Researcher: The target is an OmpR/PhoB-type domain-containing protein from Paenibacillus.

Target sequence: MNEHKIYLRENCFIDFKKSIFMKKDLPCALTQNEIRLLELLTANSGQIVTYTALLAIFYDEIESRNLHVHMSRLRKKIEEVPRKPINLLSVRGIGYILVVQDPEIQRCAK

Starting minibinder: GFMDMLDKWLGSLGPDTVEAFKEELEKYVPDATKEDRENFPDYLDYAIDEAVAEMEDNGADSEAIKAFRKEMLDIEEEITAKLDERLNQ

Computed backbone of the complex, before any changes:
């Protein structure tokens, strides 16, 4: 049971213990801010997380511009094509949503 | 500052305004900080995606969107190089 790993799509997962995103066999290091964002987004997988909720995890220390910078960087690490995301989607004017491409993927992964 | 100027363009960025936007970016390069340089490419990518979403909502065809993205990517590279040149002096 890999409680530290959350798969977003086949062979691509977040490893919260190691603070990496595994893109097939290529590890990408995640910053502390990226981990905090992913913790909130994965806990609410399939549900919109508002800008207010995302900003709150930083205790109001960052502004909307900084949030969008972090999301743009995060997409470059986790998406196959950052400009055509399939996992980290923007809901314009409202927030972001993390979508897992295969609902069964966590059960089949070890 | 540099990033505040970019914020001003978010709602008006599109095919008709690209040239004016580039001229404005160039004008603010001397004011940019190292932090502005670190955030600029990622924030501009966000701004481009927002502009493309608006173009799609307004019925722009895929060729218009592709041309816009290429033009903006070229600007991103050019301005990033100018920022690097200034900040490494």
């Amino acid at each position: 049971m890999n409680e530290h790993k959350i798969y977003l799509r086949e062979n691509c997962f977040i490893d919260f213990k190691k603070s990496i995103f595994m893109k097939k066999d290529l590890p990408c290091a995640l910053t502390q801010n990226e981990i905090r964002l992913l913790e909130l987004l994965t806990a609410n997988s399939g549900q919109i997380v508002t800008y207010t909720a995302l900003l709150a995890i930083f205790y109001d220390e960052i502004e909307s511009r900084n949030l969008h910078v972090h999301m743009s960087r995060l997409r470059k690490k986790i998406e196959e094509v950052p400009r055509k995301p399939i996992n980290l989607l923007s809901v314009r004017g409202i927030g972001y949503i993390l979508v897992v491409q295969d609902p069964e993927i966590q059960r089949c992964a070890k | 500052g540099f990033m505040d100027m970019l914020d001003k363009w978010l709602g008006s960025l599109g095919p008709d305004t690209v040239e004016a936007f580039k001229e404005e970016l160039e004008k603010y390069v001397p004011d940019a900080t190292k932090e502005d340089r670190e955030n600029f490419p990622d924030y501009l990518d966000y701004a481009i995606d927002e502009a493309v979403a608006e173009m799609e909502d307004n019925g722009a065809d895929s060729e218009a969107i592709k041309a816009f993205r290429k033009e903006m990517l070229d600007i991103e590279e050019e301005i990033t190089a100018k920022l690097d040149e200034r900040l490494n002096q």

Modeller: All the structures and binding outcomes here come from computation, not measurement.

Researcher: Would a binder with methionine in place of Ala53 and tryptophan in place of Arg69 outcompete the starting design?

Modeller: Yes, it is predicted to, and it becomes the working design. Ala53, on the binder's third helix, touches target Arg92; the longer methionine also reaches target Ser90. On the fourth helix, tryptophan keeps the contact with target Arg83 while removing a positive charge beside it, which probably relieves repulsion. This variant cannot divide the credit between the two.

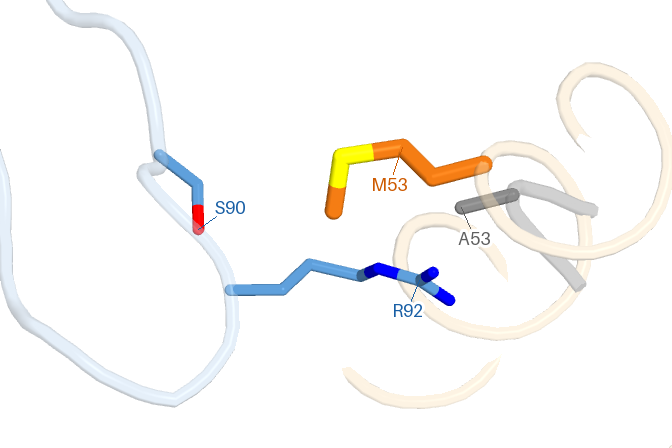
Methionine in place of Ala53 beside target Ser90 and Arg92, with the old side chain gray, the new one orange and target residues blue. These views use one predicted model apiece and draw its polar contacts as dashes; the description keeps to bonds found in a majority of the models.

Researcher: Where does a variant with proline in place of Met3 and leucine in place of Glu50 stand against the working design?

Modeller: Far behind, by prediction. Met3, on the first helix, touches target Arg65 and makes a backbone hydrogen bond with it, while Glu50 lies against target Arg92. The variant cannot be placed reliably, so its contacts are unknown. Proline may disturb the helix, and leucine removes a charge that complements arginine.

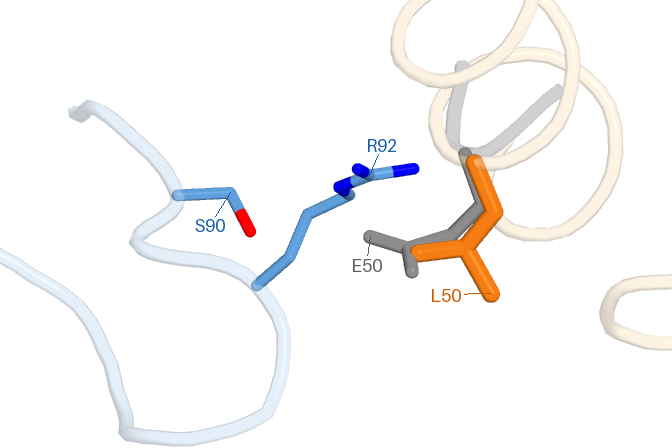
Leucine in place of Glu50, overlaid on the earlier pose, with target Ser90 and Arg92.

Researcher: Is binding lower or higher with leucine in place of Tyr43 and arginine in place of Glu50?

Modeller: Predicted binding is much lower, and no dependable arrangement emerges. Tyr43, on the third helix, rests against target Arg65, His68 and Val69, a surface leucine may cover poorly. The new arginine could also repel target Arg92.

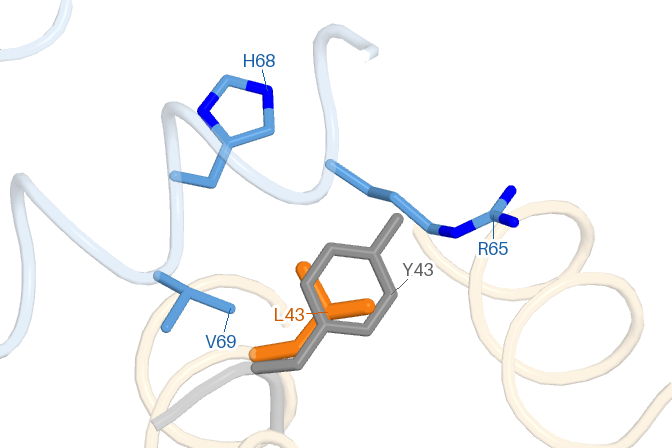
Leucine in place of Tyr43, with target Arg65, His68 and Val69.

Researcher: Would isoleucine in place of Tyr43, with asparagine in place of Asp57, beat the working design?

Modeller: No, it is expected to lose heavily, and how it would dock is unclear. Isoleucine lacks tyrosine's flat ring, and neutral asparagine cannot reproduce Asp57's salt bridge to target Arg92. Either loss could be responsible.

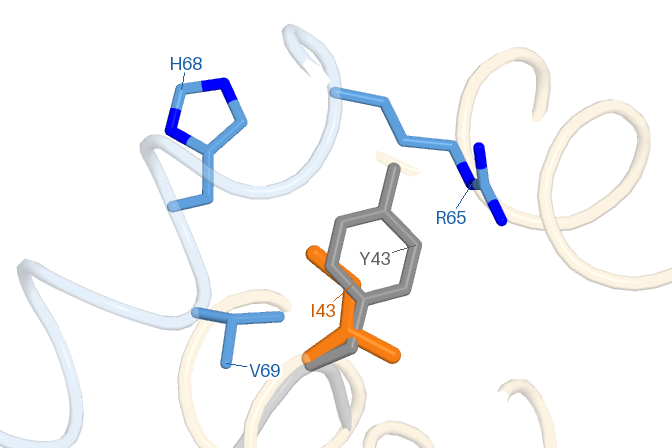
Isoleucine in place of Tyr43, with target Arg65, His68 and Val69.

Researcher: Where does aspartate in place of Lys66 leave the binder?

Modeller: Ahead in predicted binding, so the substitution joins the working design. Neither side chain at this fourth-helix position touches the target consistently, so contacts don't explain the gain. Trading a positive charge for a negative one may improve longer-range attraction to the target loop carrying Arg83 and Lys84.

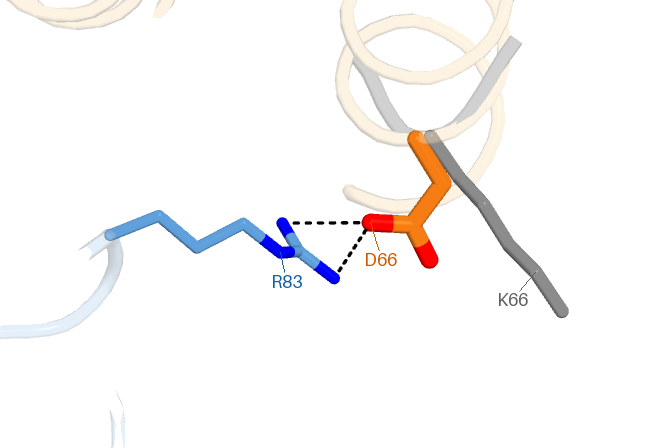
Aspartate in place of Lys66, with target Arg83.

Researcher: Does binding fall or rise with glutamate in place of both Asp42 and Asp49?

Modeller: It is predicted to fall sharply. At binder position 42, both acids touch target Val69 and Arg73, make a backbone hydrogen bond with Ser72, and form salt bridges to Arg73 and Lys76; glutamate also presses against Ser72. Binder position 49 keeps its bridge to target Arg75. With nothing lost, the contacts leave the drop unexplained, though longer side chains may cost more to hold still.

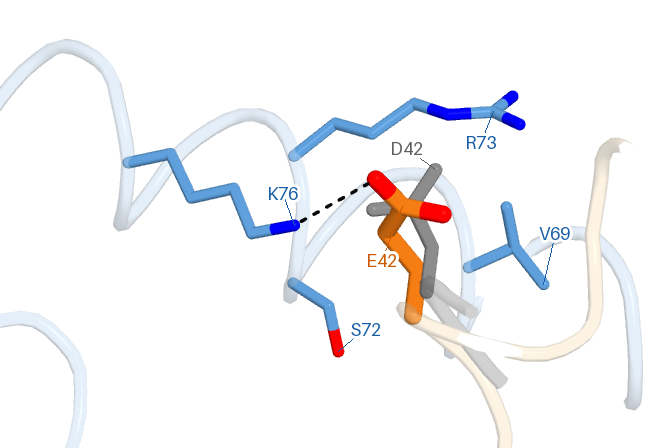
Glutamate in place of Asp42, with target Val69, Ser72, Arg73 and Lys76.

Researcher: Would a variant with phenylalanine in place of Tyr43 win the competition for the target?

Modeller: No, it is predicted to lose by a wide margin. The ring still meets target Arg65 and Val69, but no longer His68. Only a hydroxyl is removed, which suggests that this group helps the side chain reach the histidine or seats the ring beside it.

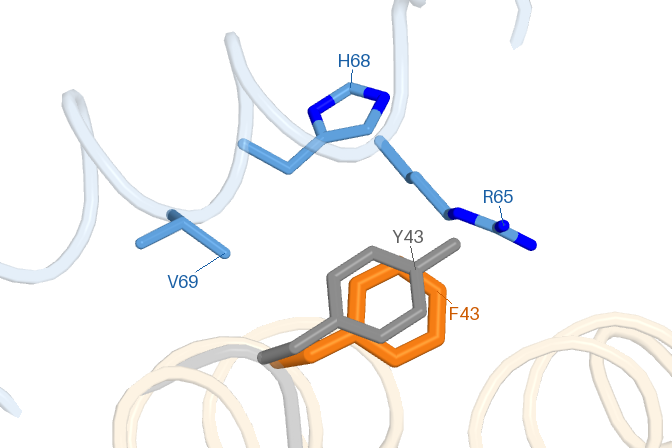
Phenylalanine in place of Tyr43, with target Arg65, His68 and Val69.

Researcher: How does arginine in place of Tyr43, with glutamine in place of Trp69, compare with the working design?

Modeller: It is computed to be far behind, with no trustworthy bound structure. Arginine would bring positive charge toward target Arg65, and glutamine gives up the broad ring lying against target Arg83. Their effects cannot be separated here.

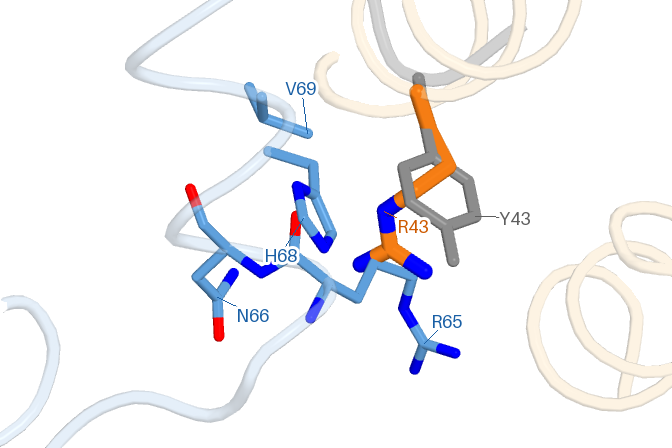
Arginine in place of Tyr43, overlaid on the earlier pose, with target Arg65, Asn66, His68 and Val69.

Researcher: Is binding weaker or stronger with tryptophan in place of both Met3 and Glu50?

Modeller: Much weaker, as modelled. Binder Trp3 touches target Arg65 and now Val69 but loses the backbone hydrogen bond. Trp50 touches target Arg92 and now Gly93 but carries no charge. Elsewhere, binder Tyr46 gains a hydrogen bond to target Tyr51, and binder Asp42 exchanges its backbone hydrogen bond with target Ser72 for another hydrogen bond and packing there. The added contacts apparently don't make up for what is lost.

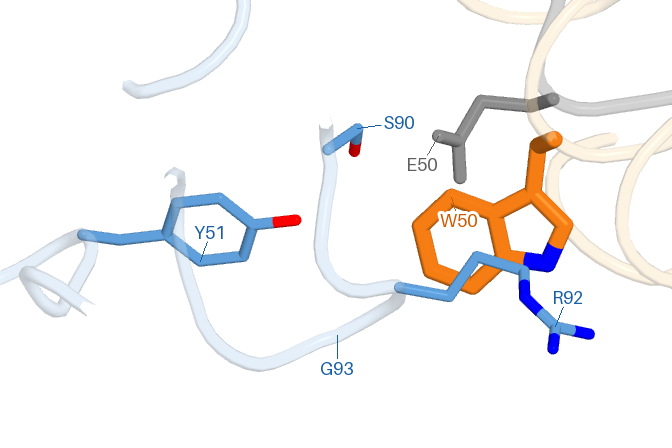
Tryptophan in place of Glu50, with target Tyr51, Ser90, Arg92 and Gly93.

Researcher: Would arginine in place of Trp69, restoring the original residue, outcompete the working design?

Modeller: No, it is expected to lose badly. Arginine still touches target Arg83, but that puts two positive charges together, and binder Met53 loses contact with target Ser90. This lone substitution shows that tryptophan matters in the predictions, plausibly because its aromatic face can lie against arginine without repelling it.

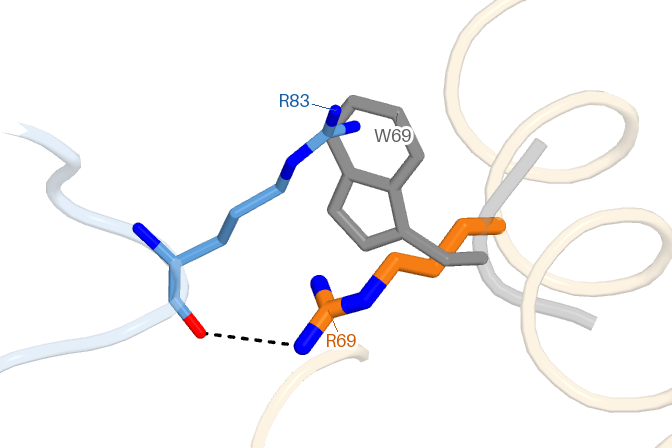
Arginine in place of Trp69, with target Arg83.

Researcher: Where does a variant with glutamate in place of Asp42 and tryptophan in place of Tyr43 stand?

Modeller: Far behind in the prediction, with a placement too uncertain to give contacts. The original neighbors sit against the target helix bearing Arg65, Val69 and Arg73. Enlarging both may crowd a close fit between helices.

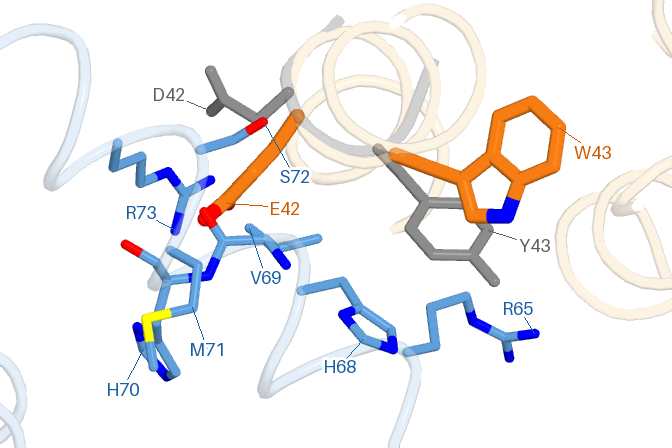
Glutamate in place of Asp42 and tryptophan in place of Tyr43, overlaid on the earlier pose, with target Arg65 and His68 through Arg73.

Researcher: Is binding lower or higher with glutamate in place of Asp57?

Modeller: It is computed to be lower. Both acids form a salt bridge to target Arg92, so the contacts offer no explanation. The shorter aspartate may make that bridge with less strain.

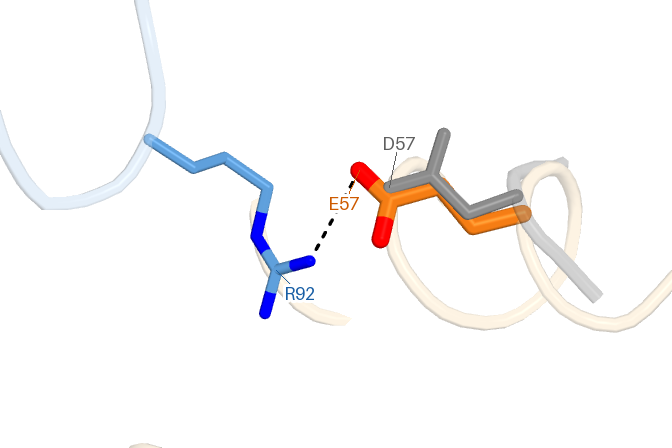
Glutamate in place of Asp57, with target Arg92.

Researcher: Would serine in place of Asp42 outdo the working design?

Modeller: No, it is predicted to lose. The binder docks differently, with serine only grazing target Arg83 and Pro85. Aspartate's salt bridges to target Arg73 and Lys76 are gone, which suggests they help fix the binder's position.

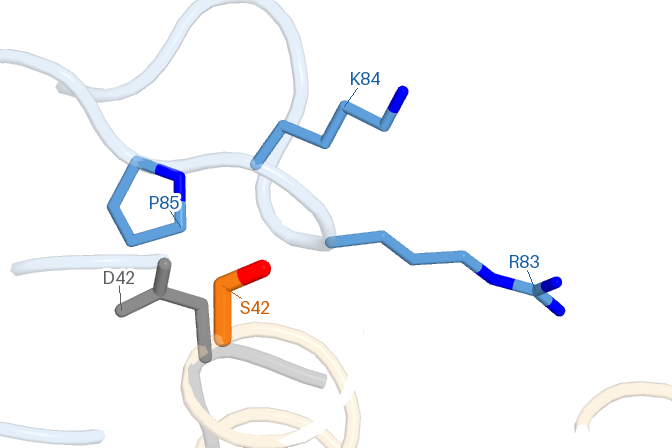
Serine in place of Asp42, with the old binder overlaid on the new pose beside target Arg83, Lys84 and Pro85.

Researcher: Where does aspartate in place of Tyr43 rank?

Modeller: Far behind the working design in predicted binding. The binder again shifts, and position 43 leaves target Arg65, His68 and Val69 to form salt bridges with target Arg83 and Lys84. On so basic a surface, a new acid can apparently find partners without replacing the fit of a ring.

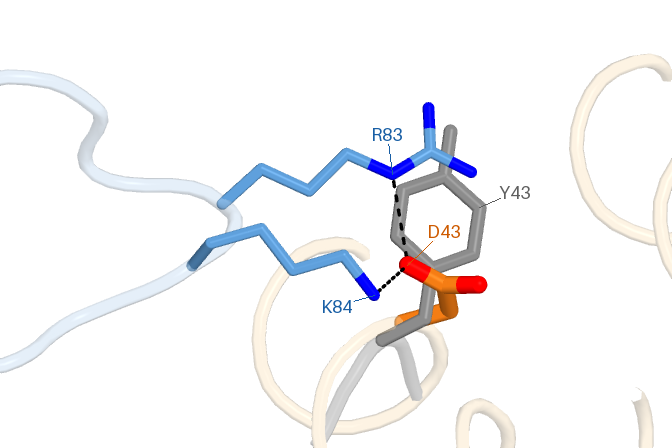
Aspartate in place of Tyr43, with the old binder overlaid on the new pose beside target Arg83 and Lys84.

Researcher: Does binding go down or up with lysine in place of Glu50 and glutamate in place of Asp66?

Modeller: Modelled binding goes down steeply. Lysine still lies against target Arg92, but binder Glu54 loses its salt bridge to that arginine, perhaps because the nearby lysine competes for its charge. Neither acid at binder position 66 makes a lasting contact, although that substitution could still contribute.

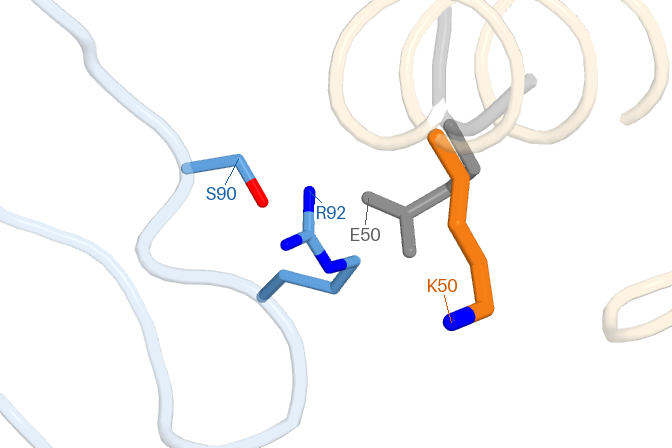
Lysine in place of Glu50, with target Ser90 and Arg92.

Researcher: Would arginine in place of Glu50, on its own, outcompete the working design?

Modeller: No, it is expected to lose. Contact with target Arg92 remains, and binder Asp42 gains a hydrogen bond and packing with target Ser72. The likely cost is reversing a charge next to the target's arginine. The larger drop when this substitution accompanies leucine in place of Tyr43 hints that the leucine does harm of its own.

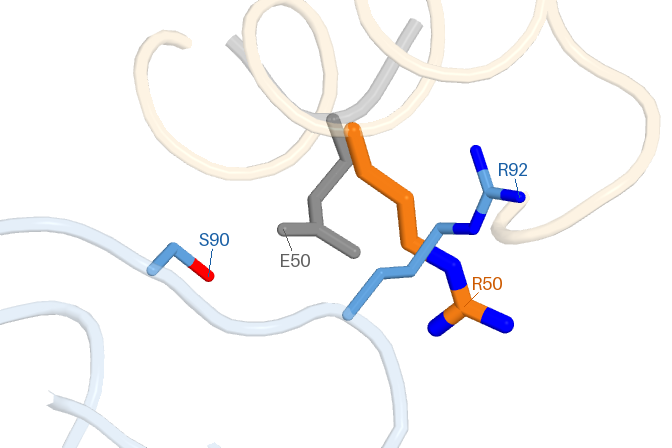
Arginine in place of Glu50, with target Ser90 and Arg92.

Researcher: Where does alanine in place of Met53, with phenylalanine in place of Arg86, stand?

Modeller: Far behind, according to the prediction. Alanine retains contact with target Arg92 but cannot reach Ser90. Binder position 86 has no regular partner on the target either way. The result fits a useful role for methionine, but an effect of phenylalanine on the fourth helix cannot be excluded.

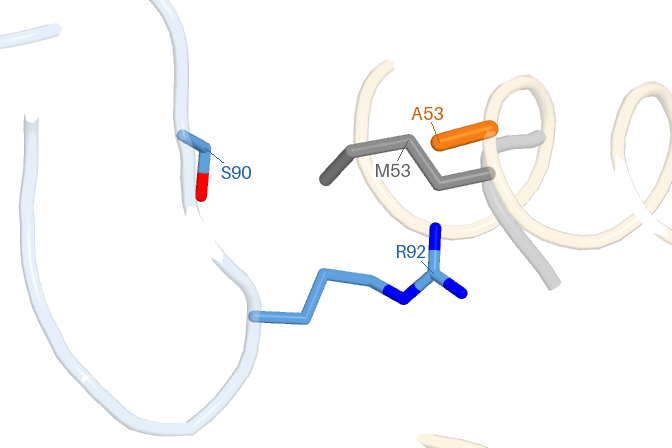
Alanine in place of Met53, with target Ser90 and Arg92.

Researcher: Is binding lower or higher with glutamate in place of Ser62 and aspartate in place of Lys70?

Modeller: Predicted binding is higher, and both enter the working design. Neither original residue holds a contact with the target. Now binder Glu62 forms a salt bridge to target Lys84, and binder Asp70 forms one to target Arg83. Binder Asp66 also gains a bridge to Lys84. The fourth helix seems to offer an acidic face matching this basic loop, though neither substitution is tested alone.

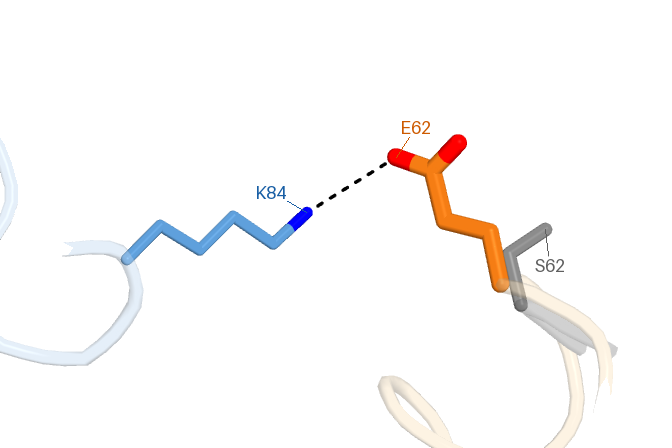
Glutamate in place of Ser62, with target Lys84.

Researcher: Which design is best overall?

Modeller: That one, carrying Met53, Glu62, Asp66, Trp69 and Asp70. It is predicted to bind far better than the starting design, and its interface is modelled with confidence.

Final sequence: GFMDMLDKWLGSLGPDTVEAFKEELEKYVPDATKEDRENFPDYLDYAIDEAVMEMEDNGADEEAIDAFWDEMLDIEEEITAKLDERLNQ

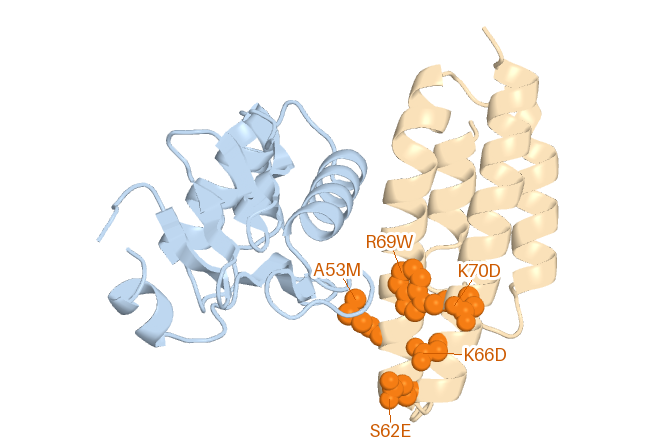
The final complex, with the target pale blue, the binder pale orange and side chains that differ from the start as orange spheres.

Researcher: What does this target want from a binder?

Modeller: The predictions favor acids facing its arginines and lysines, around a few closely fitted larger side chains. The binder's third helix carries the core. Asp42 pairs with target Arg73 and Lys76, while Tyr43 covers target Arg65, His68 and Val69, where even phenylalanine falls far short. Binder Glu50, Glu54 and Asp57 surround target Arg92, with Met53 extending to target Ser90. On the fourth helix, the favored combination is tryptophan at 69 and acids at 62, 66 and 70, facing target Arg83 and Lys84. Other contacts, including those of binder Asp4 and Asp7 with target Arg65, persist but are untested.

The predictions argue against positive charge at binder positions 50, 66 and 69, against replacing Asp42 or Tyr43, and against lengthening an aspartate that already makes a salt bridge. They favor matching charge and side-chain size over simply adding contacts.